Substitutions in a minibinder against an HxlR family transcriptional regulator

The target is an HxlR family transcriptional regulator from Actinomycetes.

Target sequence: MTQLGQYTCGLDAAFAVVDGKWKPLILWELQEGPKRFNALHRSLPGVSQKMLTQHLKELQRHGVVHRESYHEVPPRVEYSMTPVGRELLDALEPLGDWATKHIALICEGEAS

Starting binder sequence: SELARRLRGLSRRRKALVAFAGHWMIQKGRREAIEEVRRRLGRDSPEARRLVREVRRIFRAALRIFLEFYDRYLS

The two are predicted to dock like this:
């Protein structure tokens, strides 16, 4: 059972990361290391706090993001990429390179 | 424009691929620029830290432009 075992197909989980305005950006920001909510919010122009919270919860359910609460005053909460999330982004790198290389064909695929 | 019309007419999955390519290009470019600054000037020098902040500012502006494009053509 994978950490993404809540999905019936691994492609569904990968698509959830690729398909969307904010989720890929959240994962890219977390690739650099753990971040607090406000740091993520500042790095994502235009995302609302409500939307960011929702996406972080979804990414936690997918097993690609981990939320840790440290006991200090005030409490410090950090989000980080899980090992599964890192593996997912690594697997998506060649897809990103492929999509960039062939962007014209992707944009023209049904137009001819 | 004709490109804009073609983008709006793409299937949902093709729009997702175009959006992913845009996200990837921006984030890869930022990573590579930061790595180049650090390679040339060292990670901890004040000049390297200042230039990394400028790189992040520039790519955040590029991201803002991309997100407006996303909303108009790919959402």
């Amino acid at each position: 059972m994978t950490q993404l075992g809540q999905y019936t197909c691994g492609l569904d989980a990968a698509f959830a990361v690729v398909d969307g305005k904010w989720k890929p950006l959240i994962l890219w920001e977390l690739q650099e290391g753990p971040k607090r909510f406000n740091a993520l919010h500042r790095s994502l122009p235009g995302v609302s706090q409500k939307m960011l919270t929702q996406h972080l919860k979804e990414l936690q359910r997918h097993g690609v993001v981990h939320r840790e609460s440290y006991h200090e005053v005030p409490p410090r909460v950090e989000y980080s990429m899980t090992p599964v999330g890192r593996e997912l982004l690594d697997a998506l790198e060649p897809l990103g390179d492929w999509a960039t290389k062939h962007i014209a064909l992707i944009c023209e695929g049904e137009a001819s | 424009s004709e490109l804009a019309r073609r983008l709006r007419g793409l299937s949902r999955r093709r729009k997702a691929l175009v959006a992913f390519a845009g996200h990837w290009m921006i984030q890869k470019g930022r990573r590579e620029a930061i790595e180049e600054v650090r390679r040339r000037l060292g990670r901890d020098s004040p000049e390297a830290r200042r230039l990394v902040r400028e790189v992040r500012r520039i790519f955040r502006a590029a991201l803002r432009i991309f997100l407006e494009f996303y909303d108009r053509y790919l959402s």

All structures and binding outcomes described here are computed predictions, and none has been measured.

Trial 1 makes L10->V + H23->S in the starting binder, the initial parent sequence. Loop residue L10 contacts target C107, while H23, in helix 2, lies against target P24 and L25 and hydrogen-bonds to the target's K21 backbone. With this pair, the binder is predicted to hold the target less firmly. V10 makes no steady contact and S23 keeps only L25. Both smaller side chains probably cover less surface, though their effects cannot be separated.

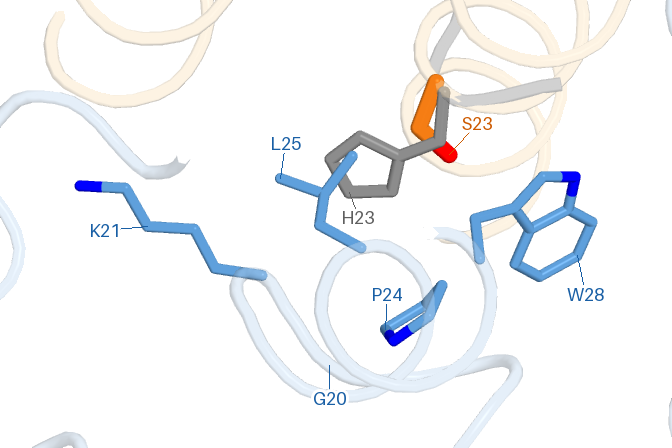
H23->S near target K21, P24 and L25, with the old side chain gray, the new one orange and target residues blue. Each close-up shows one of several predicted models, with close polar atoms joined by dashes; some don't hold up in repeat predictions, and the text doesn't count them.

Trial 2 makes R31->Y in helix 2, where the arginine forms a salt bridge with target E93. The model suggests that this hinders recognition of the target. Tyrosine only grazes target Q31, and the lost charge pair is the likely cost.

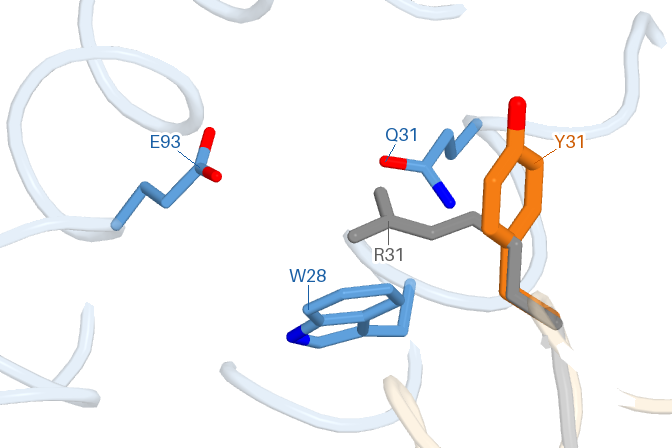
R31->Y near target W28, Q31 and E93.

Trial 3 makes L67->R in helix 3, where the leucine rests against target K21 and W22. If it is introduced, binding is expected to weaken greatly. The binder can no longer be placed reliably, so the new contacts are unknown. A positive charge beside the target's lysine plausibly disrupts a site suited to nonpolar packing.

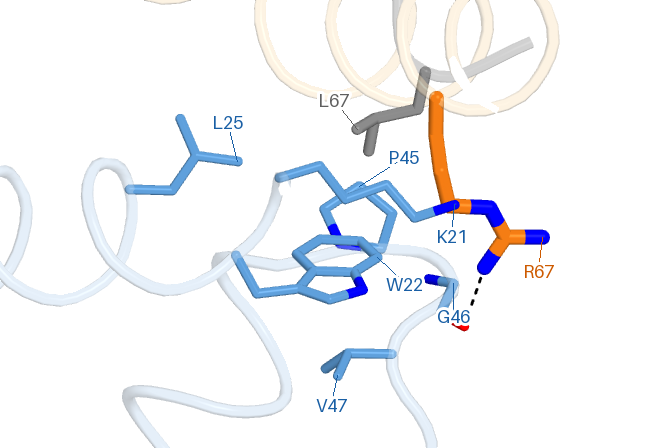
L67->R near target K21, W22 and L25.

Trial 4 makes R6->Y + Q27->D. R6, in helix 1, brushes target C107, E108 and A111, and Q27, in helix 2, contacts target W28. The modelled binder holds the target far less firmly. Y6 meets C107, and D27 keeps W28 and hydrogen-bonds to target Q31. However, the salt bridges from binder R30 to target E29 and binder R31 to target E93 disappear. An added carboxylate may disturb this acidic region, but neither substitution is tested alone.

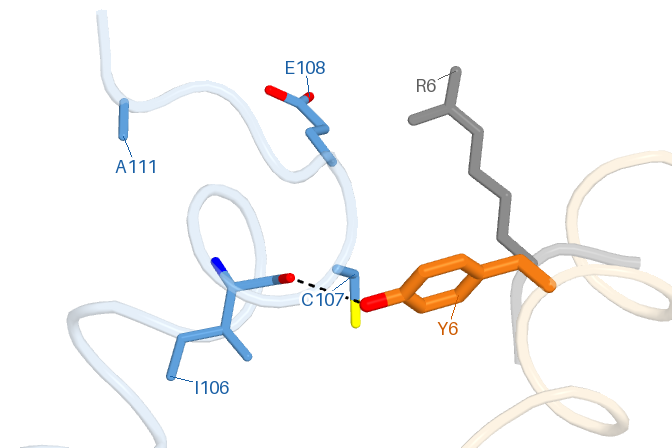
R6->Y near target C107, E108 and A111.

Trial 5 makes R64->D + D71->E in helix 3. R64 has only glancing contact with target P45, and D71 forms a salt bridge with target K21. The model suggests that the pair severely hinders recognition. No dependable binding arrangement emerges, so contacts cannot show whether the charge reversal or the longer acid is responsible.

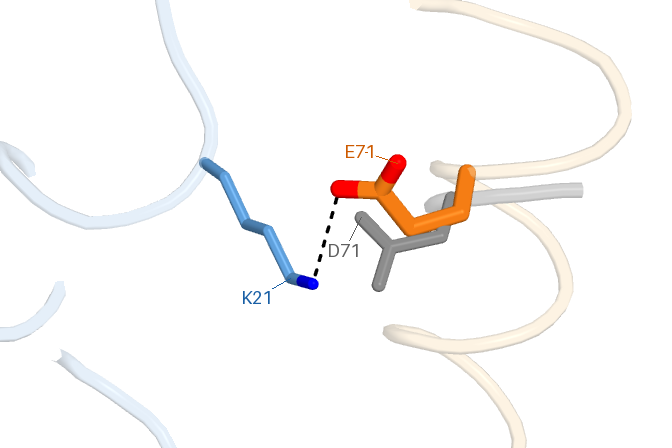
D71->E near target K21.

Trial 6 makes R14->L in helix 2. The arginine hydrogen-bonds to the target's I106 backbone, touches target G109 and forms a salt bridge with target E110. If leucine replaces it, binding is predicted to weaken. L14 merely rests against E110, so the lost salt bridge may account for the decline.

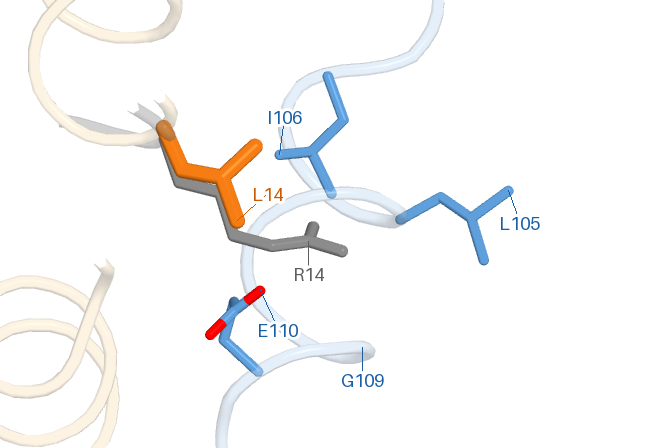
R14->L near target I106, G109 and E110.

Trial 7 makes R13->H in helix 2, where the arginine skims target F15. The binder is predicted to hold the target about as firmly. Histidine makes no steady contact, consistent with a peripheral position. None of the substitutions so far is carried forward.

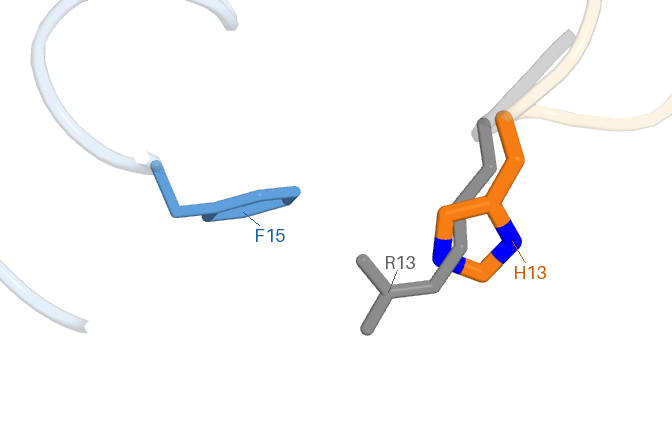
R13->H near target F15.

Trial 8 makes Q27->M + R64->K, replacing the binder residues that contact target W28 and graze target P45, respectively. The model suggests that the pair enhances recognition, and this design becomes the parent sequence. M27 reaches target L25 as well as W28, K64 settles against P45, and binder R60 gains a hydrogen bond to the target's R42 backbone. Flexible, nonpolar methionine plausibly suits the leucine and tryptophan surface, although this trial cannot divide the credit.

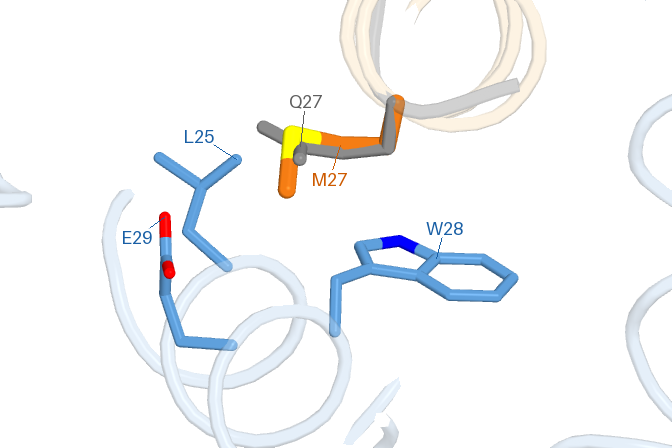
Q27->M near target L25, W28 and E29.

Trial 9 makes R12->H in helix 2, where the arginine forms a salt bridge with target D19 in the parent sequence. If it is introduced, predicted binding stays about the same, and it is not kept. Histidine hydrogen-bonds to D19, which appears to be an adequate replacement.

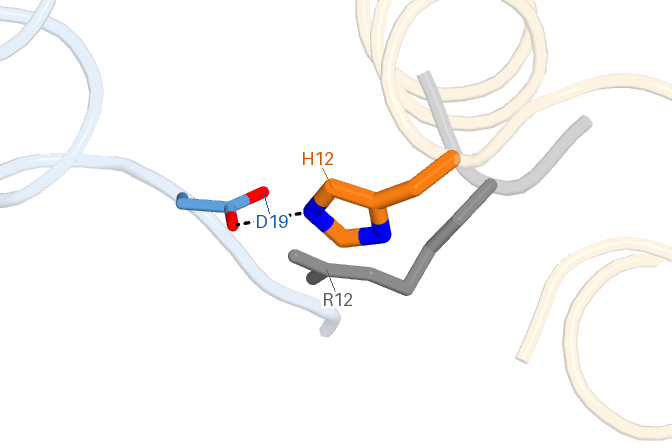
R12->H near target D19.

Trial 10 makes W24->Q in helix 2. The tryptophan lies against target W28, E93, G96 and D97 and hydrogen-bonds to D97. With glutamine, the binder is predicted to hold the target more firmly, and this design becomes the parent sequence. Q24 keeps the D97 hydrogen bond and adds another to the E93 backbone, while binder K28 comes to rest against target W28 and E93. A slimmer amide probably fits this partly polar site better than a bulky ring.

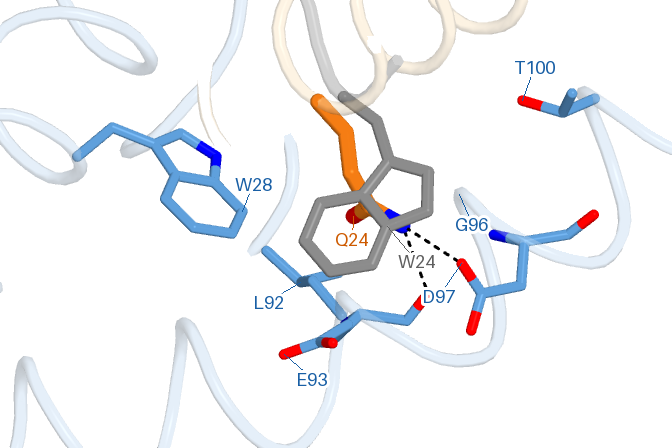
W24->Q near target W28, E93, G96 and D97.

Trial 11 makes A21->E in helix 2, where the alanine faces target A99. The model suggests that this hinders recognition, and it is dropped. Glutamate keeps A99 and adds contact and a hydrogen bond with target T100, so the contacts do not explain the decline. Partly burying a charge may cost more than the hydrogen bond returns.

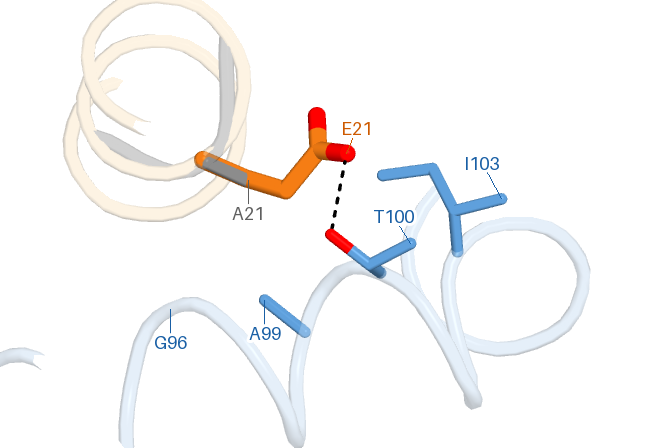
A21->E near target A99 and T100.

Trial 12 makes K28->Y in helix 2. The lysine lies against target W28 and E93 and forms salt bridges with target E93 and D97. If tyrosine is introduced, binding is expected to weaken, so K28 stays. Y28 preserves the packing and hydrogen-bonds to E93, but a neutral hydroxyl is probably a poorer partner for these acids than a positive charge.

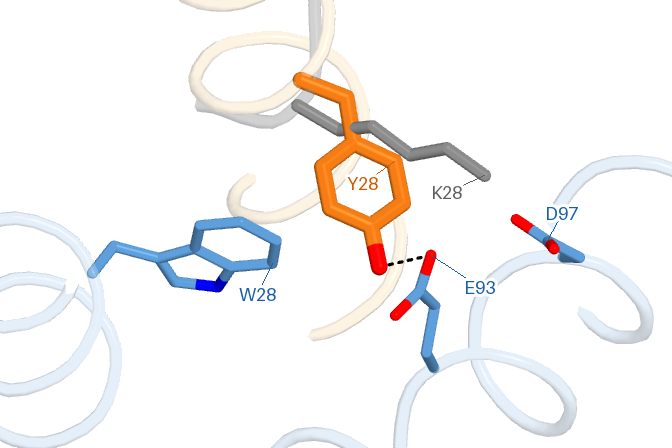
K28->Y near target W28, E93 and D97.

Trial 13 makes Q24->N. The glutamine contacts target W28, E93 and G96 and hydrogen-bonds to D97 and the E93 backbone. The modelled binder holds the target about as firmly, and the parent sequence is unchanged. Asparagine loses W28 but preserves the hydrogen bonds, suggesting that the amide matters more than its reach.

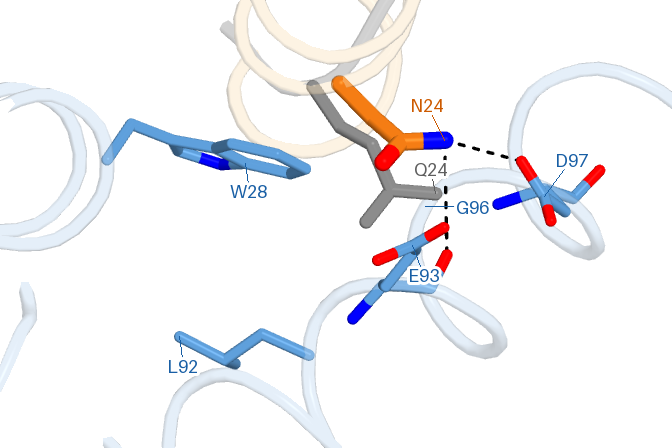
Q24->N near target W28, E93 and D97.

Trial 14 makes R14->L in the current parent sequence, where the arginine touches target I106 and G109 and hydrogen-bonds to the I106 backbone. The model suggests little effect on recognition, and the substitution is not kept. Leucine again rests against target E110. Here R14 has no salt bridge with E110 to lose, which may explain the difference from trial 6.

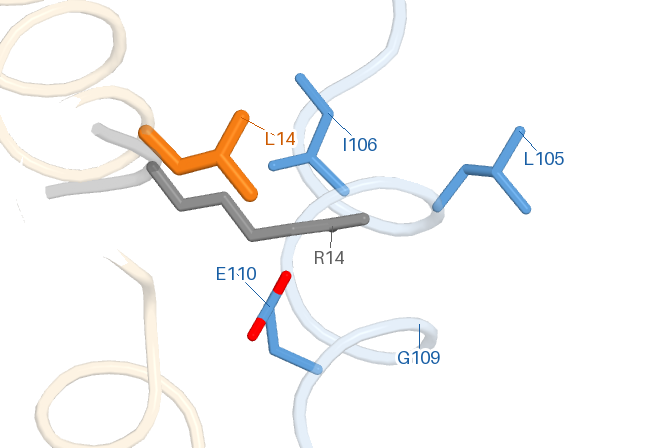
R14->L near target I106, G109 and E110.

Trial 15 makes K64->A, shortening a side chain that lies against target P45. If it is introduced, predicted binding stays about the same, and K64 remains. Alanine still reaches P45, so lysine's length and charge seem dispensable. This hints that M27 supplied the gain in trial 8, although removing R64 could also have helped.

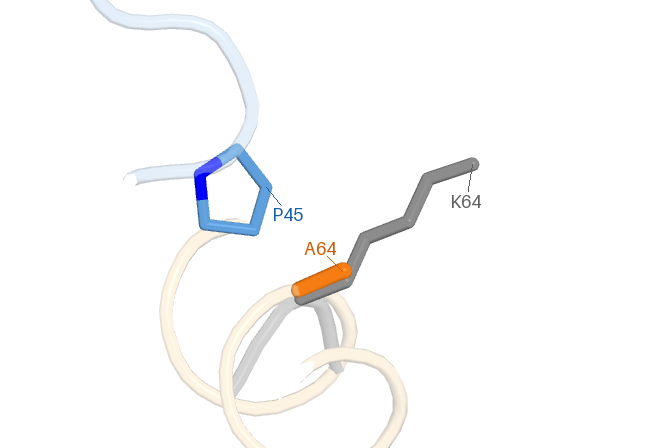
K64->A near target P45.

Trial 16 makes H23->M. The histidine now contacts target K21, P24 and L25 and hydrogen-bonds to the K21 backbone. With methionine, the binder is predicted to hold the target more firmly, and this design becomes the parent sequence. M23 gives up P24 and the hydrogen bond, keeps K21 and L25, and extends to target W28, which binder F20 also now touches. Nonpolar coverage appears to outweigh the hydrogen bond, consistent with the result for the serine-containing pair in trial 1.

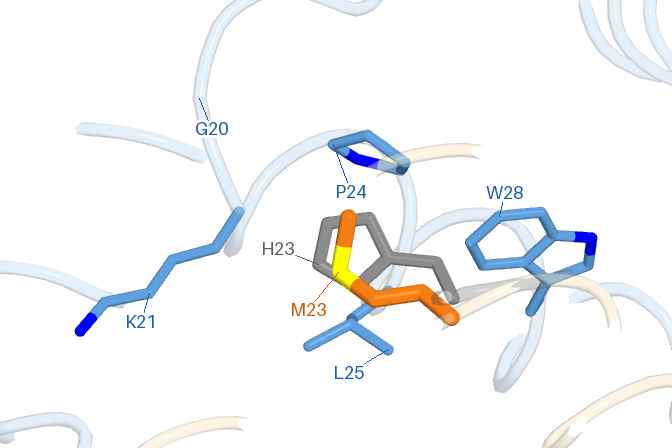
H23->M near target K21, L25 and W28.

Trial 17 makes M27->N, replacing a methionine that spans target L25, W28 and E29. The model suggests that this hinders recognition, so M27 stays. Like aspartate in trial 4, asparagine touches W28 and hydrogen-bonds to target Q31 without reaching L25. That polar contact apparently does not make up for the lost packing.

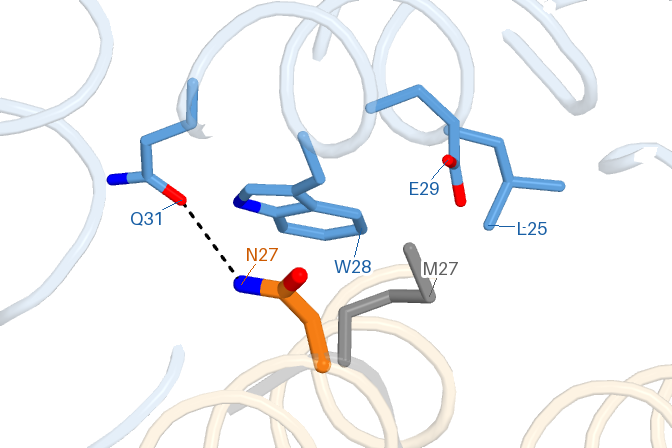
M27->N near target L25, W28 and Q31.

The best design is that of trial 16, which carries H23->M + W24->Q + Q27->M + R64->K. It is predicted to bind far better than the starting design, and its interface is modelled with confidence.

Final binder sequence: SELARRLRGLSRRRKALVAFAGMQMIMKGRREAIEEVRRRLGRDSPEARRLVREVRRIFRAALKIFLEFYDRYLS

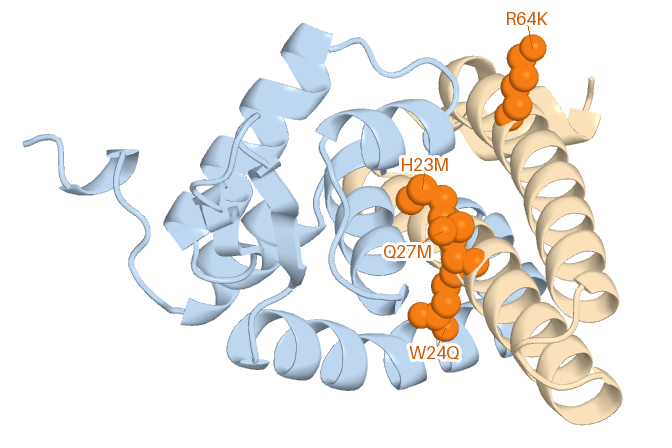
The final complex, with the target pale blue, the binder pale orange and the side chains that differ from the start shown as orange spheres.

Overall, the predictions favor long nonpolar side chains over target L25 and W28, supplied by methionine at binder positions 23 and 27, with leucine at 67 against target K21 and W22. At the acidic patch of target E93 and D97, they favor an amide at binder position 24 and positive charges at 28 and 31. Alanine is preferred to glutamate at binder position 21, facing target A99. Binder R14 appears useful when it pairs with target E110, as it does in the final design, whereas binder positions 12, 13 and 64 tolerate the single substitutions tried.

The predictions disfavor arginine at binder position 67, tyrosine at 28 or 31, and a short polar residue at 27. The pairs L10->V + H23->S and R64->D + D71->E are also disfavored, though the individual contributions are unresolved. A new hydrogen bond is not expected to help this binder when it comes at the price of nonpolar packing or a well-placed charge.